Target, a nonstructural protein from an unclassified member of the Microviridae: MILSVYSIRDCKSGFLRPSVDINDLVAIRAFSHAVVNSPDVLSSYCKDFDLYQIATFDDETGEISPIFPPAHIISGPDAFRQLAGSGGDV

Starting binder, an antibody Fv: VH: DVQLVESGGGLVQPGGSRKLSCAASGFTFDDYNMHWVRQAPEKGLEWVAYISDDSDFIYYADTVKGRFTISRDNPKNTLFLQMTSLRSEDTAMYYCARSKFETFDGTFVMDVWGAGTTVTVSS VL: DIQLTQSPASLAVSLGQRVTISCRASESLDNMLGIQLQWYQQKPGQPPKLLIYAASNLASGVPARFSGSGSGTDFSLNIHPVEEDDIAMYFCQQSYQIPRTFGGGTKLEIK

Modelled complex:
Amino acid sequence: MILSVYSIRDCKSGFLRPSVDINDLVAIRAFSHAVVNSPDVLSSYCKDFDLYQIATFDDETGEISPIFPPAHIISGPDAFRQLAGSGGDV
Amino acid sequence: DVQLVESGGGLVQPGGSRKLSCAASGFTFDDYNMHWVRQAPEKGLEWVAYISDDSDFIYYADTVKGRFTISRDNPKNTLFLQMTSLRSEDTAMYYCARSKFETFDGTFVMDVWGAGTTVTVSS
Amino acid sequence: DIQLTQSPASLAVSLGQRVTISCRASESLDNMLGIQLQWYQQKPGQPPKLLIYAASNLASGVPARFSGSGSGTDFSLNIHPVEEDDIAMYFCQQSYQIPRTFGGGTKLEIK
């Protein structure tokens, strides 16, 4: 199976520790959840953080294929709005 | 040197009020999110409140929600905790702590703590 | 709320021995930011001091005889060799969600 390799980019310090997910939808959900539950800089409008795809990974062969320049997936503010909108029941 | 100094503790009667201060020095206070954490005598640590660097995000523990107000004065490098409707359960050492983002590993830590100030709620 | 259960509650060891302190979380602490588990040391009469962040990374100035491990719900703090300066309370803390919570603490004494 070809998996996708993601990294959160902090505009001040660079790319964070990479993670592997099945596709963008799973990665966006994970990123959005982390943003909502992190009250620090990410929760302060999340403007410093963006989600990128940086590579693919073949779990049968072990091959990593880079994606350069990294593909922008979603901004922190957009991820915050998606999850905050779904949690905004009243 | 990076330093946090709490003040304003003391003895207070139940139902009373008290305002704690935390003076910051040795770093750019405006760049850091801040916490209050308390520790009852011979007990564990309880997170109390959080405030972002711009005061746009504020969170409280359920045990203090509605009674405590966290605030900050960035020009004066000072963090505050306004406590009202104090109860015996609020008796504790109160610490302020600085939140730091550890890059690459993606976590926010309380990397610098003050020495604490004691609040005692007793009749 | 995420509960953190530490064990043992206290222990006494000889200088030079290995100590392992366990922290079990009521739910996984892994998220896309990383592993949301910290360790703090509190010596008598002092505030807590950060030892370990993201389960396994030493904070600045912390001696290499401290190490951390774990992911998901099961975490450990190791001290080897134990020195007299290590007499303290040790707390795990989660940053996975609000409210931030701490383990009940582990008291380390030297025999």

Binder residues carry the prefix H: or L: for the heavy or light chain and are numbered sequentially along each chain, while target residues have no prefix. All structures and effects described here are computed predictions, assessed at the interface, and none has been measured.

The site combines a largely helical stretch of the target, from Ala27 to Ser43, with neighbouring strands and loops. In the starting complex, H:Asn33, H:Tyr50 and H:Ser99 form hydrogen bonds with Asp40, while H:Tyr50, H:Tyr59, L:Ile98 and L:Arg100 surround Pro39. CDR-H3 lies along the target's Ser13 to Arg17 segment and also reaches Val41 and Phe49. From CDR-L1, L:Met32 rests against Tyr6, Ile8, Ala30, Phe31 and Leu51, with L:Leu33 beside it on Ala34. Each step is made on the best design so far, called the parent sequence, and is compared with it.

For binding to the target, H:S52R+H:Y59N is predicted to be inconsequential. In CDR-H2, H:Ser52 has no stable contact, and the arginine replacing it only grazes Pro39. The asparagine gives up most of the tyrosine's contact with that proline, although H:Phe57 now reaches it. These small changes may offset one another, and the parent sequence is retained.

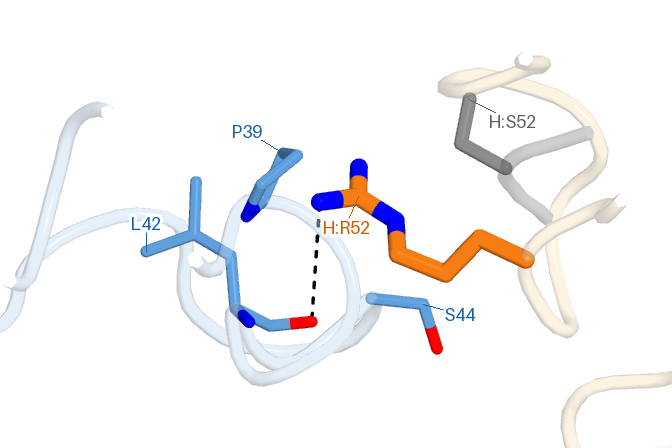
H:S52R near Pro39, Leu42 and Ser44, with the old side chain in gray, the new one in orange and target residues in blue. Here and below, any dashes link polar atoms that lie close in one sampled model; a bond that most other predictions lack is treated as absent in the text.

Introduced into the parent sequence, H:D56V+L:I98N produces no net change in predicted binding. Neither aspartate nor valine at H:56 engages the target consistently, and the asparagine in CDR-L3 lies against Pro39 as the isoleucine did. This edge of the proline apparently tolerates a polar neighbour of similar size. The pair is not carried forward.

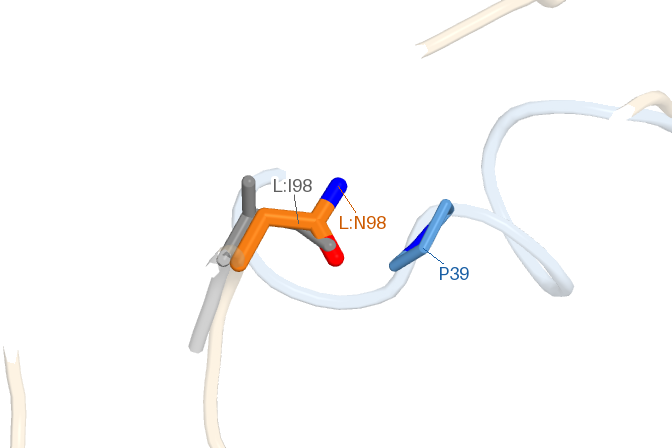
L:I98N beside the target's Pro39.

H:S99N yields a binder expected to grip the target about as firmly as the parent sequence does. The serine, at the base of CDR-H3, hydrogen-bonds to Asp40, whereas the asparagine merely brushes Tyr45. That bond may be dispensable because Asp40 has other partners, or a new bond between H:Thr103 and Ser13 may compensate. Serine stays in place.

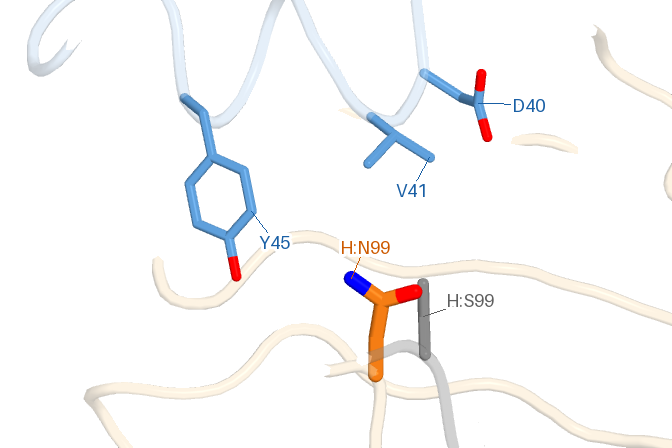
H:S99N with Asp40, Val41 and Tyr45.

Following H:G106M+L:Q97S, the binder is predicted to bind about as strongly as before. Methionine makes a real nonpolar contact with Leu16, which the CDR-H3 glycine scarcely reached, while the shorter serine in CDR-L3 withdraws from Asn37. H:Asp54 gains a salt bridge to Lys47, but H:Phe101 leaves Phe49, H:Phe104 leaves Leu16 and H:Ser99 releases Asp40. The new contacts seem only to replace old ones, and neither mutation is kept.

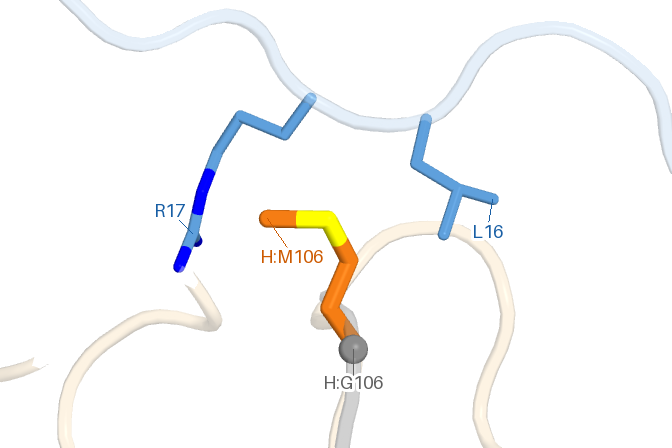
H:G106M next to Leu16 and Arg17.

In silico, H:S99V+H:D105E should raise affinity for the target substantially. Valine cannot make the serine's hydrogen bond and hardly meets Asp40, while glutamate keeps the aspartate's salt bridge to Arg17 with a longer side chain. Around them, H:Phe101 gains Asp10, H:Thr103 bonds to Ser13 and L:Asn31 reaches Ala34, although H:Asn33 and H:Tyr50 loosen somewhat around Asp40 and L:Tyr96 leaves His33. A better seating of CDR-H3 is a plausible explanation, but the gain cannot be assigned to either mutation alone. This design becomes the parent sequence.

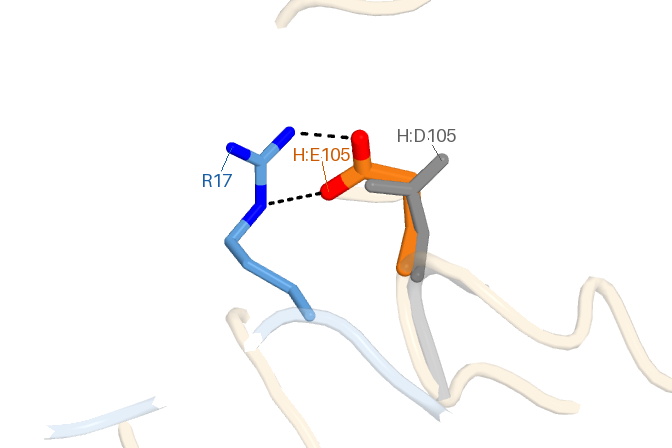
H:D105E and the target's Arg17.

If the binder takes on H:D54I, its predicted engagement with the target will likely be impaired. Neither residue at this CDR-H2 position has a stable target contact, so no lost direct interaction explains the result. Further away, H:Phe104 loses Pro18 and L:Asn31 loses Ala34, while CDR-L3 regains His33 and Asn37. The aspartate may help to shape its loop or suit an exposed position better than isoleucine, and it is retained.

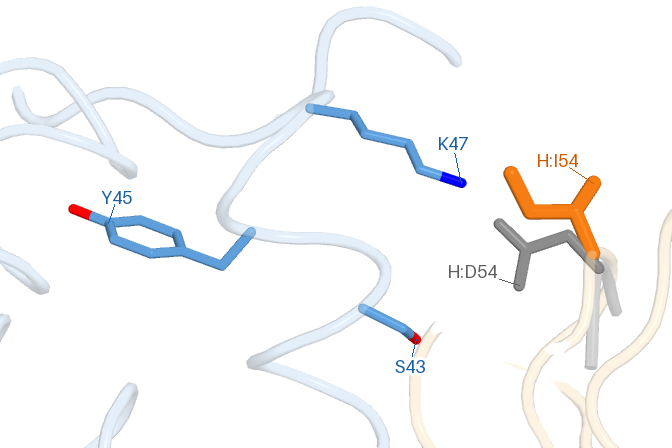
H:D54I with Ser43, Tyr45 and Lys47.

For binding to the target, H:Y50L is predicted to be harmful. The CDR-H2 tyrosine covers Pro39 and Asp40 and hydrogen-bonds to the aspartate, whereas leucine keeps only the proline contact. H:Asp54 finds Ser44, but H:Phe57 leaves Ser43 and the salt bridge from H:Glu105 to Arg17 disappears. The tyrosine's ring and hydroxyl therefore seem to help position the binder as a whole, and the mutation is discarded.

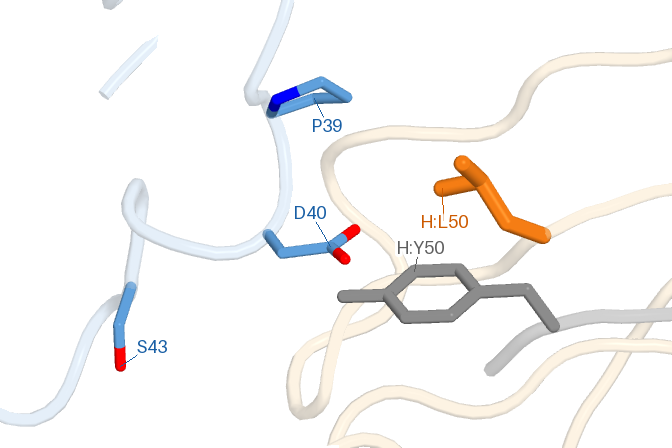
H:Y50L facing Pro39, Asp40 and Ser43.

Introduced into the parent sequence, H:Y59R produces essentially no change in computed binding. The tyrosine lies against Pro39, and the arginine makes no lasting contact at all. Together with the earlier asparagine variant, this suggests that the tyrosine's contact with the proline contributes little. The parent sequence is unchanged.

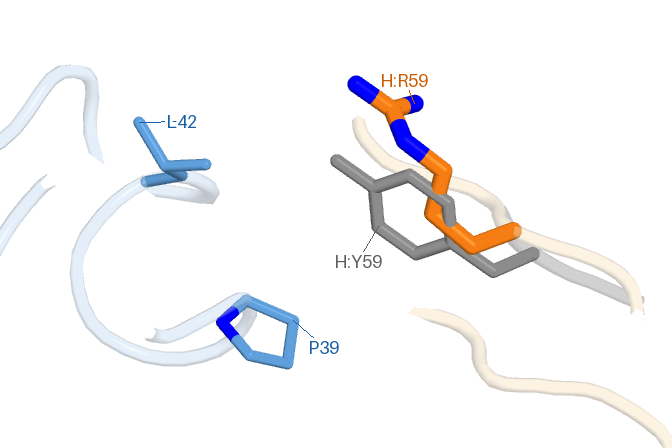
H:Y59R near Pro39 and Leu42.

H:F104W+H:F108Y yields a binder predicted to grip the target far less firmly than the parent sequence. H:Phe104 lies along Leu16, Arg17 and Pro18, and its backbone hydrogen-bonds to that of Arg17. Tryptophan loses both the proline contact and this bond. Tyrosine at H:108 keeps Asp40 and Val41 and adds a bond to the Val41 backbone, but H:Asn33 releases Asp40, H:Phe101 leaves Asp10 and H:Thr103 loses its bond to Ser13. Extra bulk at one or both positions probably displaces CDR-H3, and the pair is rejected.

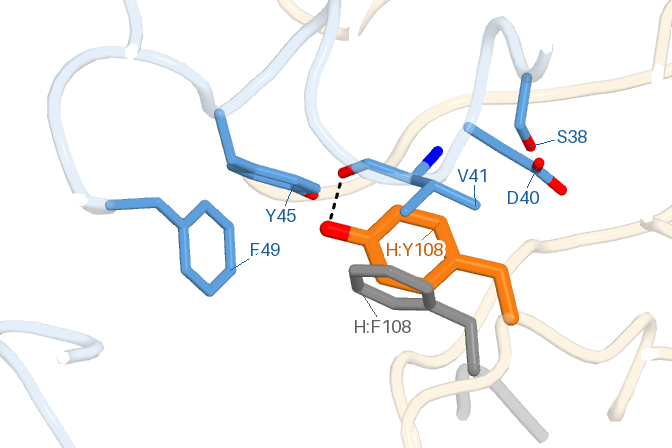
H:F108Y among Ser38, Asp40, Val41, Tyr45 and Phe49.

Following L:L33I, the binder is expected to bind much more weakly. Isoleucine keeps the leucine's contact with Ala34 and even adds Val41, so the local contacts do not explain the loss. Elsewhere, H:Phe104 comes away from Leu16 and Pro18, and L:Arg100 from Pro39. Branching next to the backbone may fit poorly here and shift the neighbouring loops. The mutation is dropped.

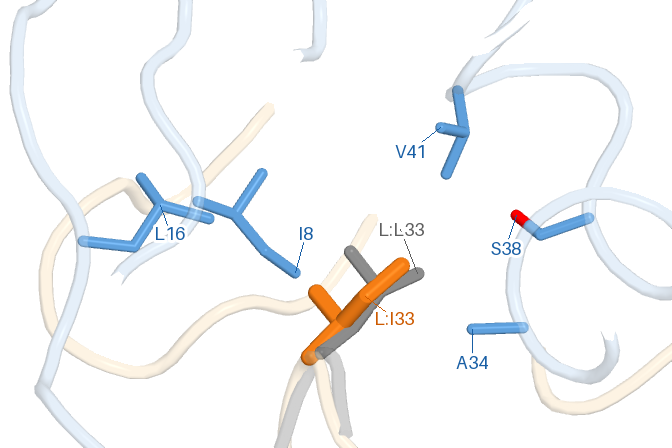
L:L33I with Ile8, Leu16, Ala34, Ser38 and Val41.

In silico, H:Y50A+H:V99R should lower affinity for the target sharply. The complex is not predicted with confidence, so no new contacts can be described. Alanine removes the tyrosine's ring and hydroxyl from Pro39 and Asp40, in keeping with the loss seen for leucine. Arginine could in principle pair with Asp40, but may be too long for the space that valine occupies. Their separate effects are unknown, and neither is adopted.

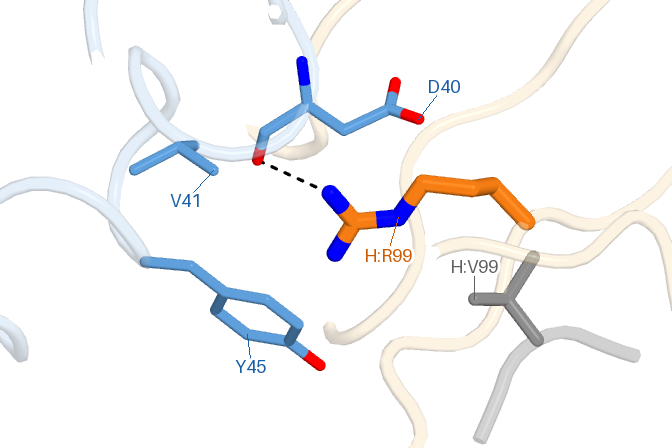
H:V99R in relation to Asp40, Val41 and Tyr45.

If the binder takes on H:Y59W, its modelled engagement with the target will likely be enhanced. Tryptophan keeps the tyrosine's contact with Pro39 and extends to Leu42, with no notable change elsewhere. Since giving up the proline contact cost little in the asparagine and arginine variants, the benefit probably comes from the larger ring covering Leu42 as well. The mutation joins the parent sequence.

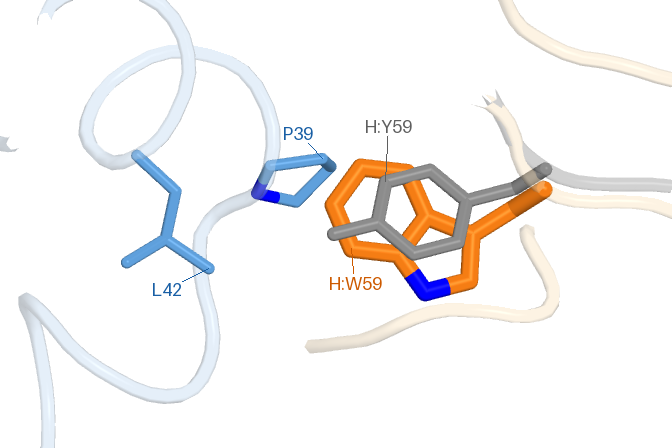
H:Y59W alongside Pro39 and Leu42.

For binding to the target, H:F101Q+H:F104Q is predicted to be very harmful. H:Phe101 contacts Asp10, Leu16 and Phe49, and its replacement offers only a hydrogen bond to Asp10. Glutamine at H:104 just skims Ser13 and Leu16, abandoning the contacts along Arg17 and Pro18 and the backbone bond. H:Thr103 also detaches from Ser13 and Gly14. The new polar interactions, including one from the L:Asn31 backbone to Arg17, appear to be poor substitutes for aromatic cover around Leu16. Both phenylalanines are retained.

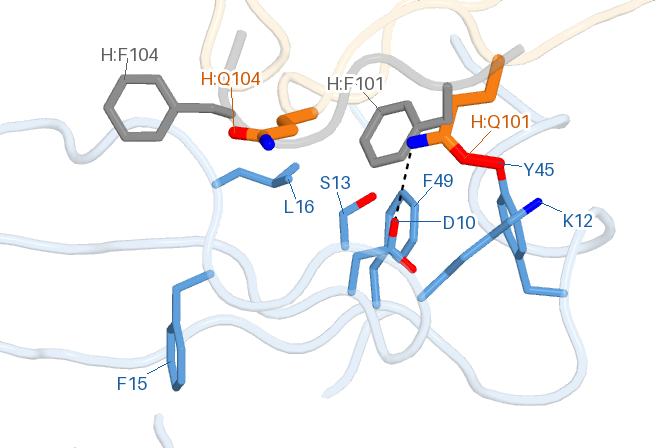
H:F101Q+H:F104Q with target residues including Asp10, Ser13, Leu16 and Phe49.

Introduced into the parent sequence, H:F108W produces a large loss in predicted binding. The tryptophan keeps the phenylalanine's contacts with Asp40 and Val41 and adds Ser38 and Phe49, so the contacts alone do not account for the outcome. The larger ring may crowd a space that phenylalanine already fills, which would also fit the loss seen with the pair containing H:F108Y. The parent sequence stands.

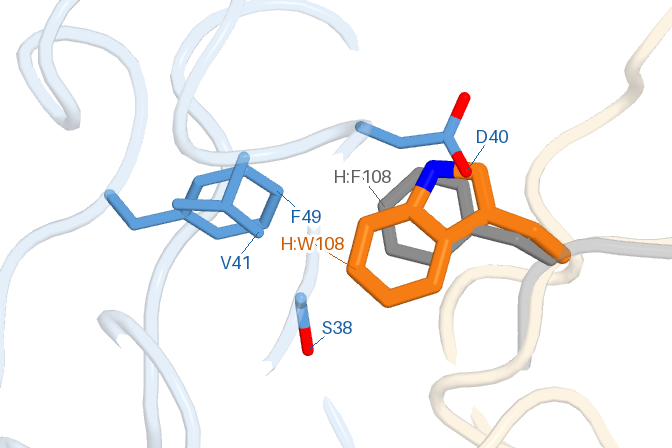
H:F108W among Ser38, Asp40, Val41 and Phe49.

H:N33Y yields a binder expected to grip the target much less firmly than the parent sequence. The CDR-H1 asparagine hydrogen-bonds to Asp40 and Ser43, whereas the tyrosine variant gives no reliable model of the complex. A bulky ring probably cannot reproduce the short amide's bonds in this position, although the uncertain structure leaves that unconfirmed. Asparagine is kept.

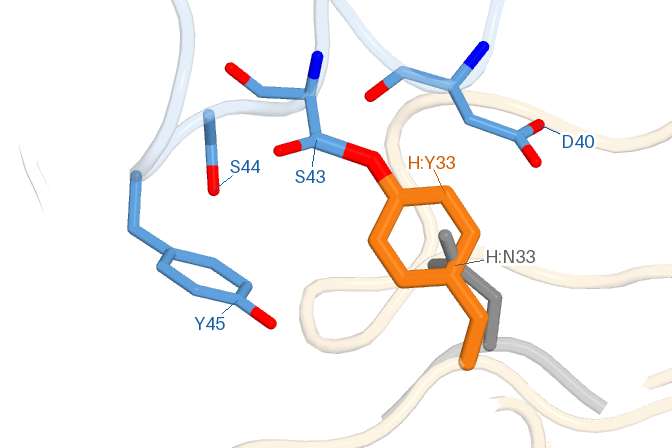
H:N33Y with Asp40, Ser43, Ser44 and Tyr45.

Following L:L33F, the binder is predicted to bind more strongly. Where leucine meets only Ala34, phenylalanine also reaches Ile8, Leu16, Phe31, Val41 and Phe49. H:Phe108 gains Phe49 too, while H:Thr103 leaves Gly14 and L:Met32 leaves Leu51. The ring appears to fill a hydrophobic pocket between the target's helical stretch and strands. Given the isoleucine result, reach and shape seem to matter more here than hydrophobicity alone. This design becomes the parent sequence.

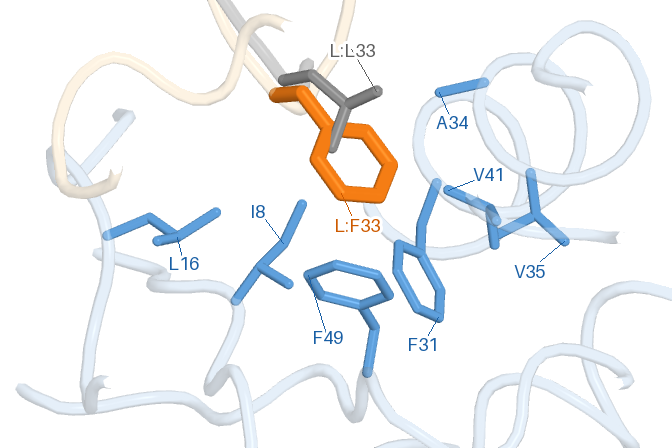
L:L33F with Ile8, Leu16, Phe31, Ala34, Val35, Val41 and Phe49.

In silico, L:M32H+L:R100L should lower affinity for the target markedly. Histidine forms hydrogen bonds to Ser19 and Asp21 and stays on Ala30, but gives up the methionine's contacts with Tyr6, Ile8 and Phe31. In CDR-L3, leucine loses both the arginine's contact with Pro39 and its salt bridge to Asp40. Uncovering the nonpolar patch and removing the charge partner could each be responsible, and the pair is not kept.

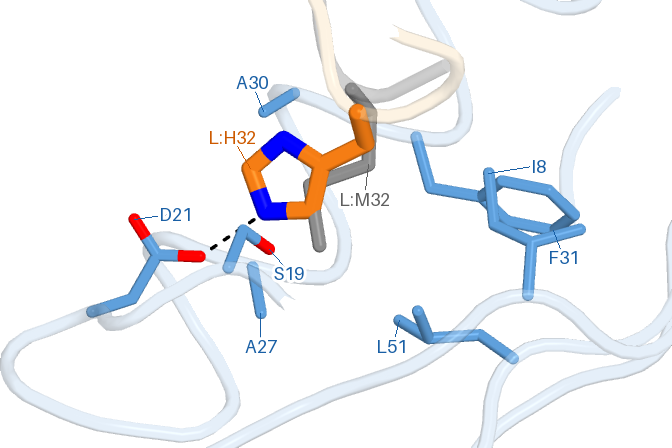
L:M32H with target residues including Ile8, Ser19, Asp21, Ala30 and Phe31.

The best design overall carries H:S99V+H:D105E+H:Y59W+L:L33F. Its interface is modelled with confidence, and it is predicted to bind far better than the starting Fv.

Final binder: VH: DVQLVESGGGLVQPGGSRKLSCAASGFTFDDYNMHWVRQAPEKGLEWVAYISDDSDFIWYADTVKGRFTISRDNPKNTLFLQMTSLRSEDTAMYYCARVKFETFEGTFVMDVWGAGTTVTVSS VL: DIQLTQSPASLAVSLGQRVTISCRASESLDNMFGIQLQWYQQKPGQPPKLLIYAASNLASGVPARFSGSGSGTDFSLNIHPVEEDDIAMYFCQQSYQIPRTFGGGTKLEIK

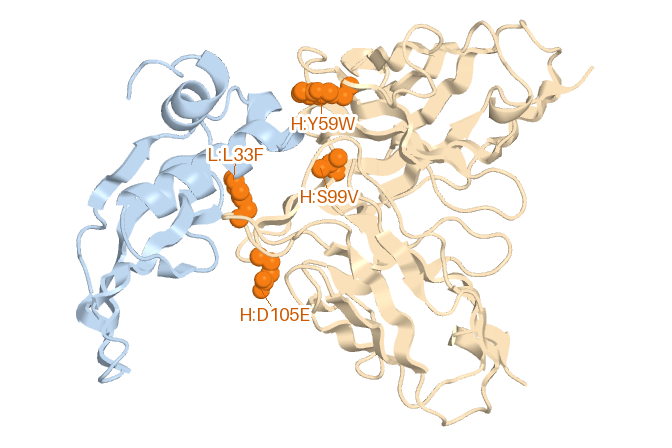
The final complex, with the target in pale blue, the binder in pale orange and side chains that differ from the start as orange spheres.

The predictions favor a binder that covers this target's hydrophobic surfaces with closely fitting side chains. Phenylalanine at L:33 occupies the pocket bounded by Ile8, Leu16, Phe31, Ala34, Val41 and Phe49, and tryptophan at H:59 spans Pro39 and Leu42. Phenylalanines at H:101 and H:104 cover the region around Leu16, another at H:108 meets Asp40, Val41 and Phe49, and methionine at L:32 lies over Tyr6, Ile8 and Phe31, although the evidence for H:101, H:104 and L:32 comes only from paired mutations.

The favored polar arrangement surrounds Asp40 with a short amide at H:33, a tyrosine at H:50 and an arginine at L:100. Glutamate at H:105 pairs with Arg17 and is favored in combination with valine at H:99. The models argue against enlarging H:33 or H:108, removing the H:50 tyrosine, placing isoleucine at L:33 or H:54, and trading nonpolar cover for isolated hydrogen bonds. Additional contacts are no guarantee of a predicted gain, and larger rings appear to help only where the target leaves room for them.